A nanobody against a VRR-NUC domain protein, one substitution step at a time

The target is a VRR-NUC domain-containing protein from a marine sediment metagenome.

Target sequence: MAAKRKAQQQAPISEKAFQAQIVDAARALSWYVFHVYDSRRSSTGFPDLELIRGATMLRLEVKTEDGVVADEQQAYIDRLNQVKYVVADVVRPSHWDEVLDTLKRAAR

Starting nanobody, numbered straight along the chain: QVQLQESGGGLVQAGGSLRLSCAASERTFSDYSMGWFRQGPGKEREFAAAIRWDGGSTYYADSVKGRFTISRDNDKNTVYLQMNSLKPDDTAVYYCAALNSKLNLLPYFEDGYDYWGQGTQVTVSS

Every structure and every binding result described here was computed; none was measured in a laboratory.

The first step combined p.Ser57Asn + p.Tyr59Trp + p.Leu103Gly. In the starting nanobody, which served as the first parent sequence, Ser57 grazed the target's Asp78, Tyr59 lay against its Asn81, and Leu103, in the third binding loop (CDR3), packed against Asp89, Val91 and His95. The binder bearing all three substitutions was predicted to underperform the parent sequence, which therefore stayed in place. The model did not settle on a reliable position for the new residues. Glycine has no side chain to fill the space leucine had occupied, which may have contributed, but the three changes can't be separated.

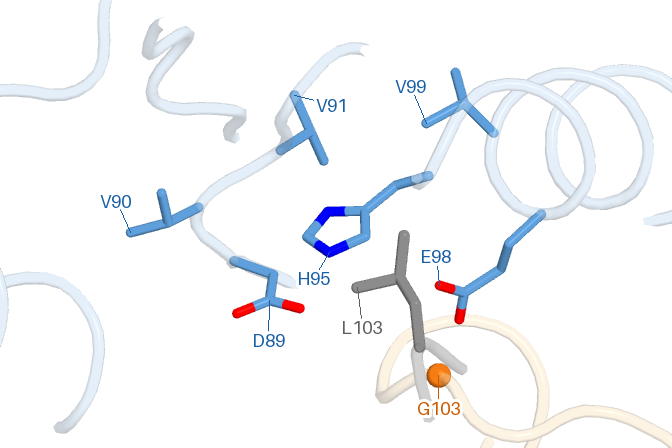
Close-up of p.Leu103Gly near the target's Asp89, Val91 and His95, with the old side chain in gray, the new one in orange and the target's residues in blue. Dashes in these pictures mark polar contacts in a single prediction; the text counts only contacts that most of the models share.

The second step joined p.Tyr59Phe + p.Ser101Asn + p.Leu103Gln. Tyr59 and Leu103 had the contacts just described, while Ser101 hydrogen-bonded to the target's Glu98 and rested against it. If this triple variant were tested, it would be expected to come out far behind the parent sequence, so it was dropped. No dependable placement emerged for any of the three. One plausible factor is the polar glutamine, a poor replacement for leucine's oily surface, though the blame could be shared.

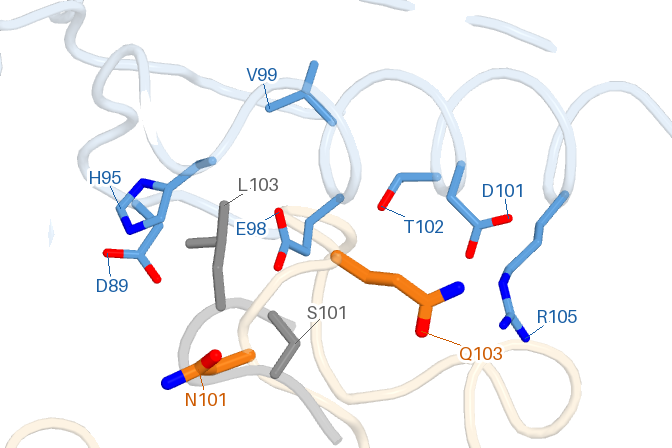
Close-up of p.Ser101Asn and p.Leu103Gln, laid onto the parent's pose, near the target's Asp89, His95 and Glu98.

The third step was a single substitution, p.Tyr108Ile. Tyr108, also in CDR3, packed against the target's Val87. The variant was built from the parent sequence, and toward the target it was predicted to be much the weaker binder. The parent was kept. Isoleucine's position at the interface was left uncertain. Since isoleucine is itself hydrophobic, greasiness alone was apparently not enough here; the loss of the aromatic ring, the hydroxyl or both probably mattered.

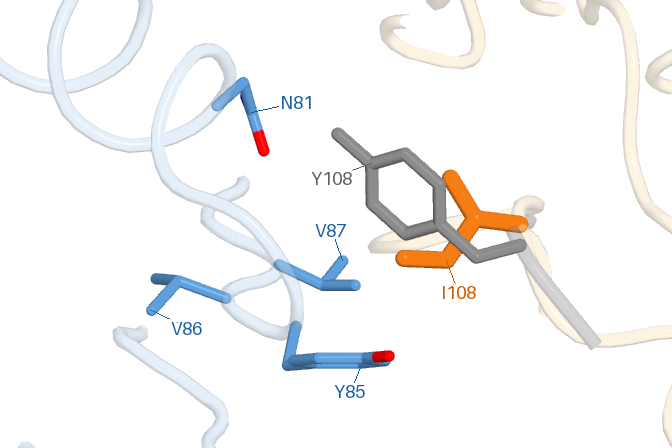
Close-up of p.Tyr108Ile, laid onto the parent's pose, near the target's Asn81, Tyr85 and Val87.

Next came p.Asp111Asn + p.Gly112Thr, toward the end of CDR3. The backbone of Asp111 hydrogen-bonded to the target's Arg105, and Gly112 brushed the same arginine. According to the prediction, the double variant bound the target worse than the parent sequence, which was retained. Neither new residue had a trustworthy pose. Threonine is bulkier than glycine and may have crowded this spot, but the pair was only tried together.

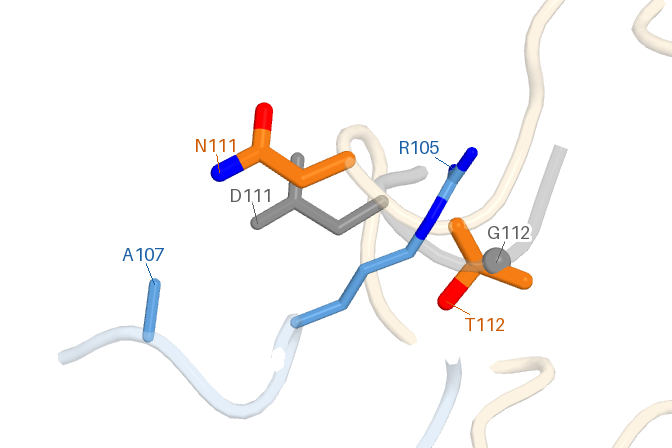
Close-up of p.Asp111Asn and p.Gly112Thr near the target's Arg105 and Ala107.

The fifth step paired p.Leu103Ile + p.Tyr113Phe. Leu103 still packed against the target's Asp89, Val91 and His95, and Tyr113 only skimmed Arg105. The double variant bound the target better, probably, and it became the new parent sequence. In the model, Ile103 packed against His95 and Glu98, while Phe113 touched Arg105 as lightly as tyrosine had. Elsewhere, the side chains of Lys65 and Tyr108 gained hydrogen bonds to the target's backbone at Gln82 and Val83, and Tyr108 also packed against Lys84. Ile103 kept a hydrophobic side chain at the interface, which may have helped, but neither substitution can claim the gain alone.

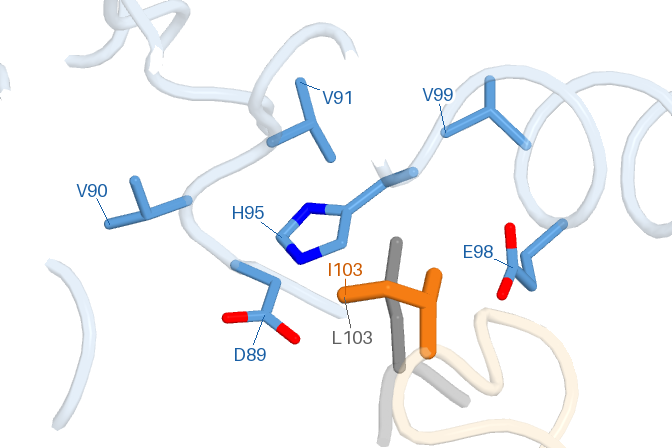
Close-up of p.Leu103Ile near the target's Asp89, Val91, His95 and Glu98.

The sixth step brought together p.Leu99Tyr + p.Ile103Gly + p.Asp111Thr. Leu99 lightly touched the target's Arg105, Ile103 packed against His95 and Glu98, and the backbone of Asp111 hydrogen-bonded to Arg105. The binder bearing these substitutions was predicted to fall far short of the parent sequence, which was carried on unchanged. The new contacts could not be modelled with confidence. Glycine again removed a hydrophobic side chain at position 103, a likely but unproven contributor.

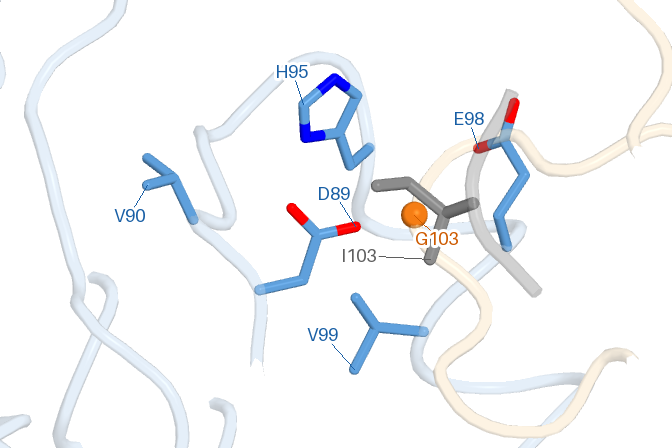
Close-up of p.Ile103Gly, laid onto the parent's pose, near the target's His95 and Glu98.

The seventh step was p.Tyr59Arg + p.Phe109Tyr. Tyr59 sat against the target's Asn81, and Phe109 packed against Tyr85. If tested, this variant should come out well behind the parent sequence, by the prediction, and the parent stayed. Neither replacement was placed reliably. Arginine adds a positive charge and tyrosine a polar hydroxyl, but the contacts don't show which change did the harm.

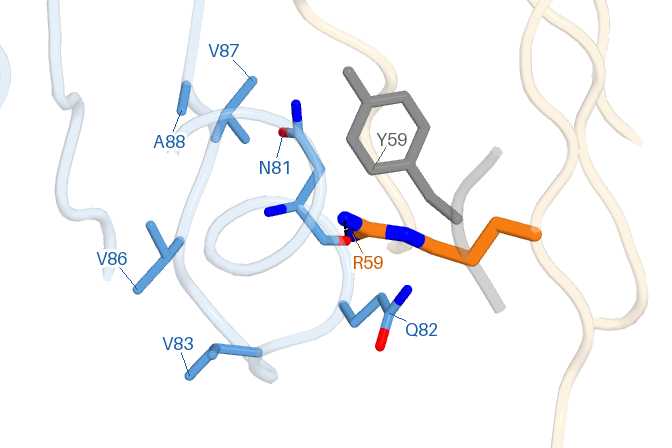
Close-up of p.Tyr59Arg near the target's Asn81, Gln82 and Val87.

The eighth step joined p.Arg52Lys + p.Tyr108Asn + p.Phe113Tyr. Arg52 formed a salt bridge with the target's Asp89. Tyr108 packed against Lys84, Tyr85 and Val87, and its side chain hydrogen-bonded to the backbone of Val83. Phe113 barely met Arg105. This variant, too, was built from the parent sequence, and toward the target it was predicted to be far weaker, so it went no further. The modelled positions were unreliable. Asparagine lacks tyrosine's aromatic ring, as isoleucine had, and that may be part of the explanation.

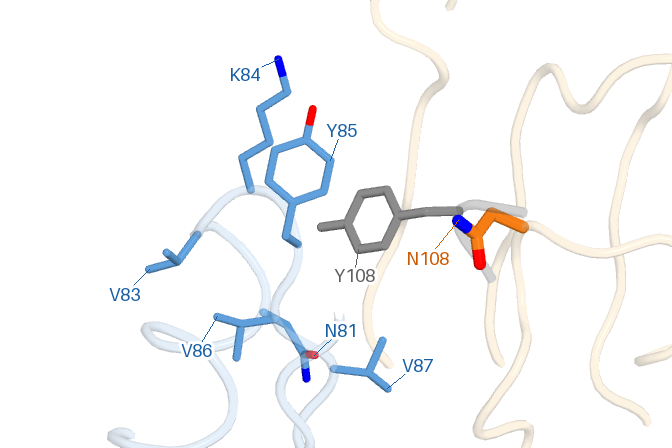
Close-up of p.Tyr108Asn near the target's Val83, Lys84, Tyr85 and Val87.

The ninth step changed one residue, p.Ser101His. Ser101 packed against the target's Glu98. According to the prediction, the variant bound the target better than the parent sequence, and it took over as parent. His101 still packed against Glu98 and added a hydrogen bond to Asp101 of the target. The backbones of Lys102 and Ile103 both gained hydrogen bonds to Glu98, although Ile103 no longer packed against that residue. The larger, polar histidine probably helped by reaching a second acidic residue.

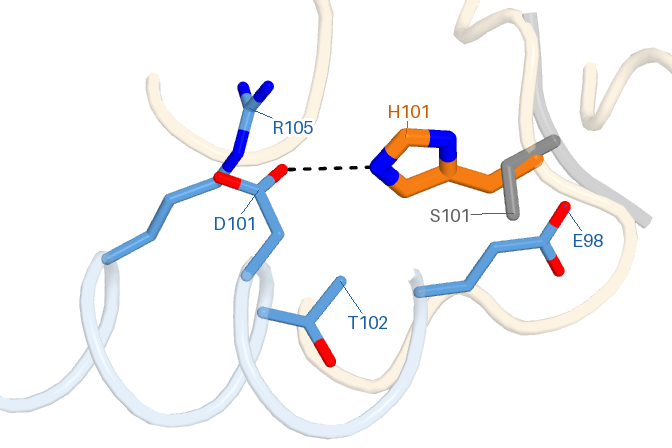
Close-up of p.Ser101His near the target's Glu98 and Asp101.

The same position was then changed again, with p.His101Arg. His101 had the contacts just listed, to the target's Glu98 and Asp101. The arginine variant bound the target much worse, probably, and histidine was kept. Arg101 still packed against Glu98, but the hydrogen bond to Asp101 was gone, which is the simplest explanation the contacts offer.

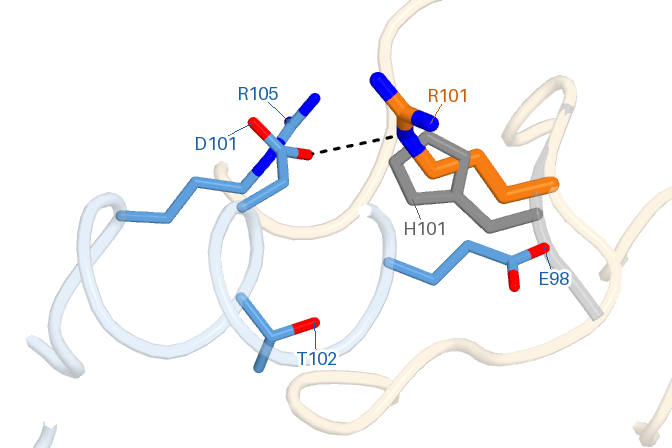
Close-up of p.His101Arg near the target's Glu98, Asp101 and Arg105.

The eleventh step combined p.Asn104Thr + p.Asp111Gln + p.Phe113Tyr. Asn104 grazed the target's Val87 and Thr102, the backbone of Asp111 hydrogen-bonded to Arg105, and Phe113 touched Arg105 only slightly. The binder bearing this trio was predicted to underperform the parent sequence by a wide margin, and the parent remained. No firm pose was available to explain why.

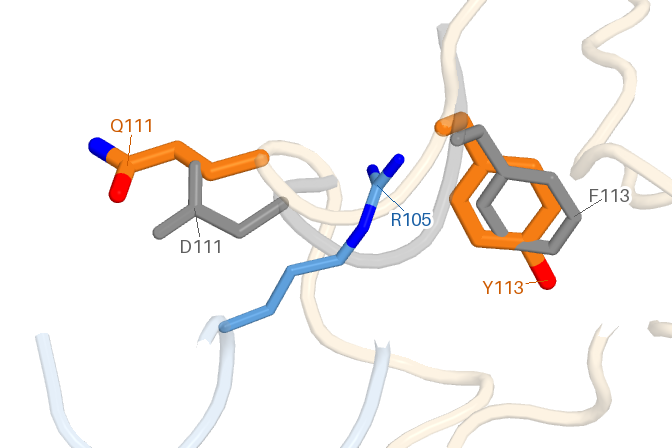
Close-up of p.Asp111Gln and p.Phe113Tyr, laid onto the parent's pose, near the target's Arg105.

The twelfth step was p.Leu106Asp alone. Leu106 packed against the target's Arg105 and Ala106. If tested, the variant should come out far behind the parent sequence, according to the model, so leucine stayed. The aspartate had no reliable placement. A charged side chain in place of a large hydrophobic one is the likely problem, even with a positively charged arginine nearby.

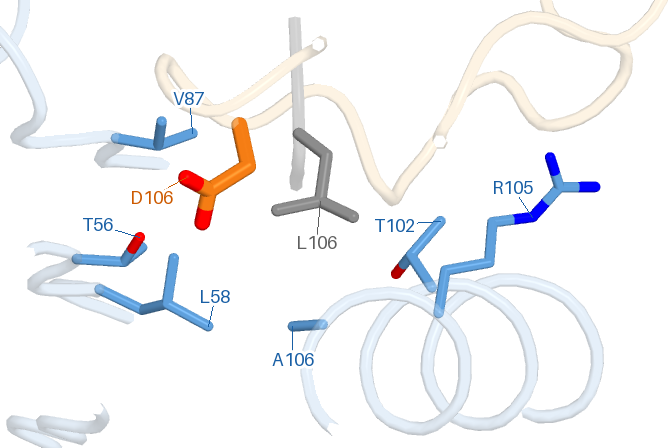
Close-up of p.Leu106Asp, laid onto the parent's pose, near the target's Thr102, Arg105 and Ala106.

The thirteenth step was p.Asn104Thr + p.Pro107Leu + p.Asp111Gln. Asn104 and Asp111 had the same contacts as two steps earlier, and Pro107 packed against the target's Val87. The variant was built from the parent sequence, and toward the target it was predicted to be the stronger binder. It became the new parent. Thr104 now hydrogen-bonded to Asp89 through both its backbone and its side chain, and the backbone of Gln111 kept the bond to Arg105. Leu107 had no lasting contact with the target. Ile103 packed against Glu98 and Val99, and Leu105 against Val87, while Arg52, Tyr59 and Asp62 lost their contacts with Asp89, Asn81 and Lys84. The new bonds at Thr104 probably helped. Yet p.Asn104Thr and p.Asp111Gln had also been present in the failed trio, so the difference lay in gaining p.Pro107Leu, omitting p.Phe113Tyr, or both.

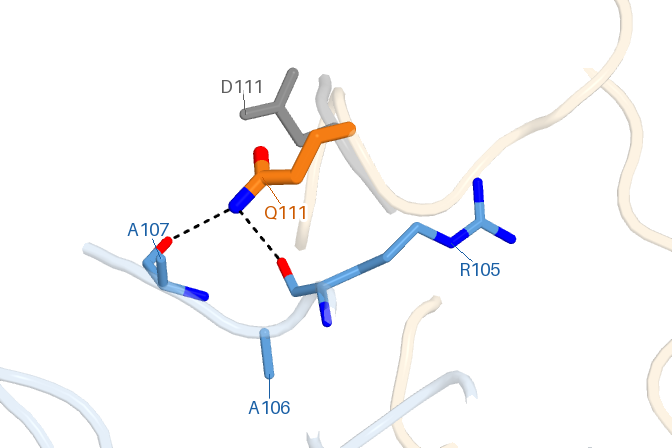
Close-up of p.Asp111Gln near the target's Arg105, Ala106 and Ala107.

The fourteenth step paired p.Thr104Val + p.Leu106Gln. Thr104 held its two hydrogen bonds to the target's Asp89, and Leu106 packed against Asp101, Thr102, Arg105 and Ala106. According to the prediction, the double variant bound the target far worse than the parent sequence, which was kept. The new side chains were not confidently placed. Valine cannot make a side-chain hydrogen bond and glutamine is polar where leucine was greasy, so either change could have hurt.

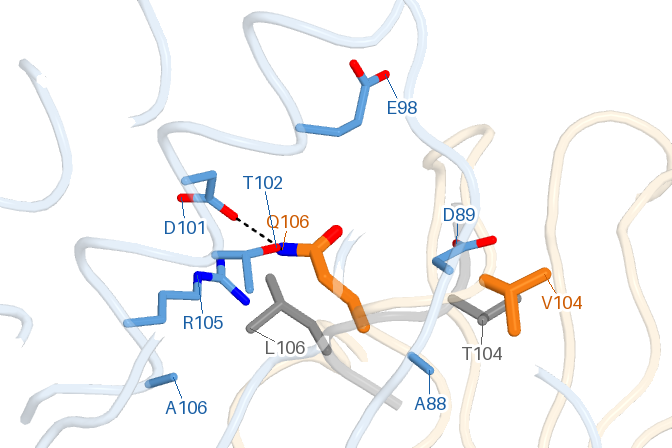
Close-up of p.Thr104Val and p.Leu106Gln near the target's Asp89, Asp101, Thr102 and Arg105.

The fifteenth step moved to the first binding loop (CDR1) with p.Ser33Ala. Ser33 made no lasting contact with the target. The alanine variant bound the target better, probably, and it became the parent sequence. Ala33 did not touch the target either, so the contacts leave this gain unexplained.

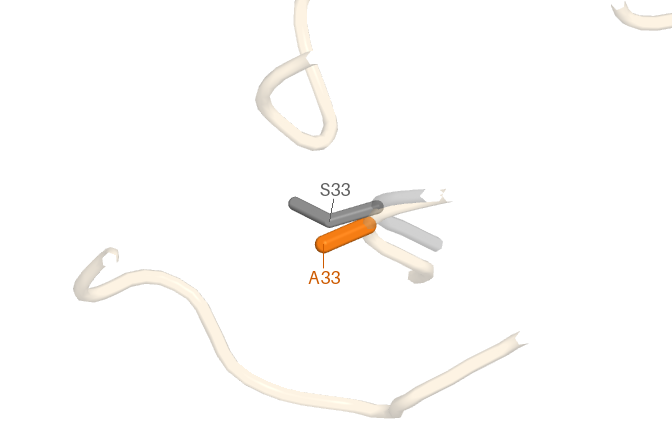
Close-up of p.Ser33Ala, with no target residue close enough to be drawn.

The sixteenth step combined p.Thr104Phe + p.Leu106Ala + p.Gly112Ala. Thr104 and Leu106 kept the contacts described two steps earlier, and the backbone of Gly112 hydrogen-bonded to the target's Arg105. The binder bearing all three was predicted to do far worse than the parent sequence, which was retained. The model gave no dependable contacts for them. Phenylalanine cannot replace threonine's side-chain hydrogen bond, and alanine offers much less hydrophobic surface than leucine; both may have counted.

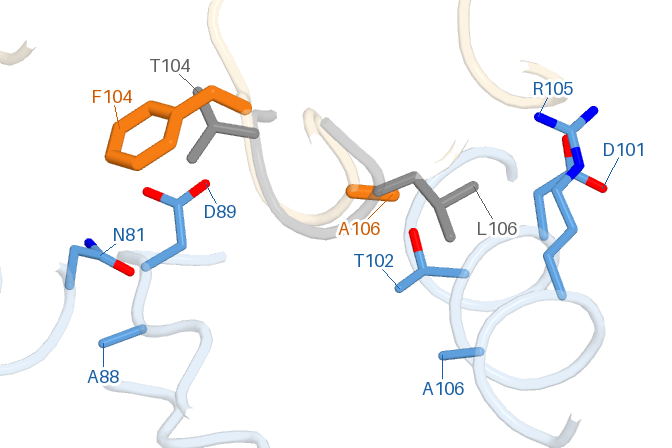
Close-up of p.Thr104Phe and p.Leu106Ala near the target's Asp89, Asp101, Thr102 and Arg105.

The seventeenth step repeated p.His101Arg in the newer parent. His101 packed against the target's Glu98 and Asp101 and hydrogen-bonded to Asp101. If tested, the variant would again be expected to come out far behind the parent sequence, and histidine stayed. This time Arg101 packed against Glu98 and formed a salt bridge with Asp101, but its positive charge also sat close to the target's Arg105. Contacts from Lys65 to Gln82, Ile103 to Val99 and Leu105 to Ala88 disappeared. Repulsion between the two arginines may have outweighed the salt bridge.

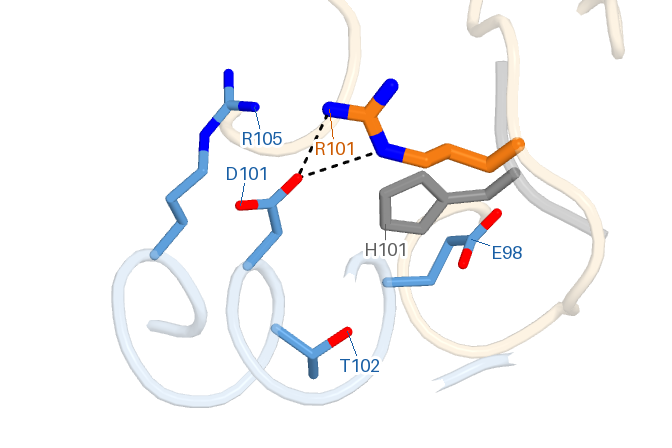
Close-up of p.His101Arg in the later parent, near the target's Glu98, Asp101 and Arg105.

The eighteenth step was p.Phe109Asp + p.Gln111Asp. Phe109 packed against the target's Thr56, Val87, Ala106, Ala107 and Arg108. Gln111 hydrogen-bonded to Arg105 through its own backbone, and its side chain bonded to that arginine's backbone. The variant was built from the parent sequence, and toward the target it was predicted to be much the weaker binder, so it was set aside. Asp109 had no lasting contact, and Asp111 kept only the bond from its backbone. Arg52 and Tyr59 regained their contacts with Asp89 and Asn81, but Leu106 lost its packing against Asp101 and Ala106. Replacing a large aromatic side chain with a small charged one probably cost the most, though the two changes were not separated.

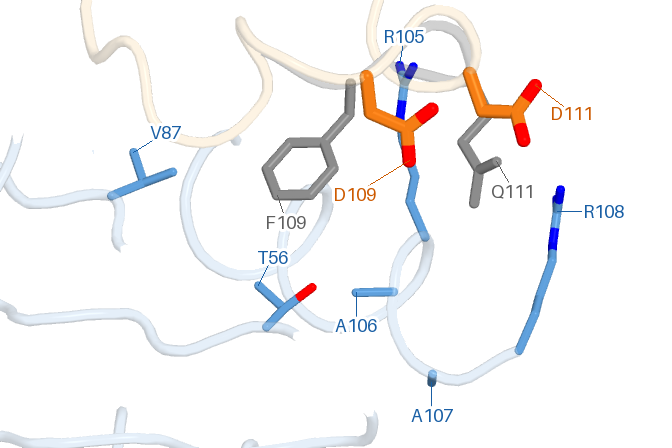
Close-up of p.Phe109Asp and p.Gln111Asp near the target's Thr56, Val87, Arg105 and Arg108.

The best design overall was therefore the parent established by p.Ser33Ala. Relative to the start, it carries p.Ser33Ala + p.Ser101His + p.Leu103Ile + p.Asn104Thr + p.Pro107Leu + p.Asp111Gln + p.Tyr113Phe, and it was predicted to bind far better than the starting nanobody.

Final sequence: QVQLQESGGGLVQAGGSLRLSCAASERTFSDYAMGWFRQGPGKEREFAAAIRWDGGSTYYADSVKGRFTISRDNDKNTVYLQMNSLKPDDTAVYYCAALNHKITLLLYFEQGFDYWGQGTQVTVSS

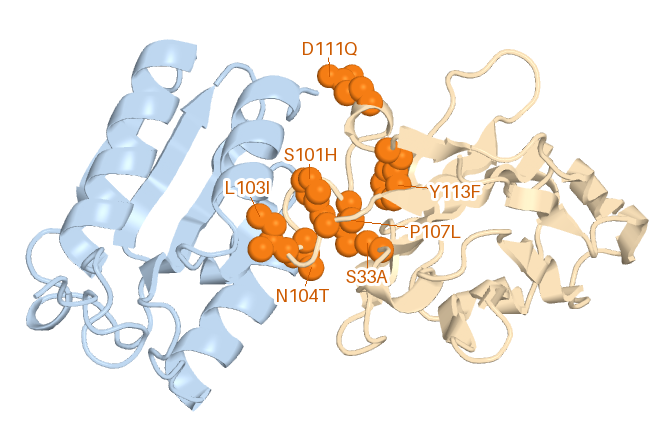
The whole final complex, with the target in pale blue, the binder in pale orange and the side chains that differ from the start shown as orange spheres.

What the predictions favor for this target is a CDR3 that combines hydrophobic packing with a few well-placed polar contacts. Positions 103, 105 and 106 carry much of the packing in the final model. Isoleucine fits at 103, where glycine and glutamine appeared only in losing combinations. Leucine is favored at 106: aspartate alone was strongly unfavorable, and glutamine and alanine fared badly in company. Leu105 packs widely but was never varied, so its importance is inferred from contacts alone.

Aromatic residues suit positions 108 and 109. Replacing Tyr108 with isoleucine was costly by itself, and phenylalanine at 109 looks preferable to tyrosine or aspartate, though both were tested only alongside other changes. At 101, the target's acidic Glu98 and Asp101 favor a polar side chain that can hydrogen-bond, with histidine ahead of serine. They don't reward simply adding positive charge, since arginine failed twice, perhaps partly because of the target's own Arg105.

Threonine at 104 offers hydrogen bonds to Asp89 that valine and phenylalanine cannot fully replace. Near the target's Arg105, the final model uses Gln111, the backbone of Gly112 and a salt bridge from Asp114. Keeping glycine at 112 is prudent, as threonine and alanine appeared only in losing sets. Phenylalanine at 113 has tentative support, because every return to tyrosine lost, but never in isolation. Tyr59 is no clear anchor: its replacements all came in losing groups, yet its contact vanished in a better design. Finally, Ala33 is a reminder that a predicted gain can come from a residue that never touches the target.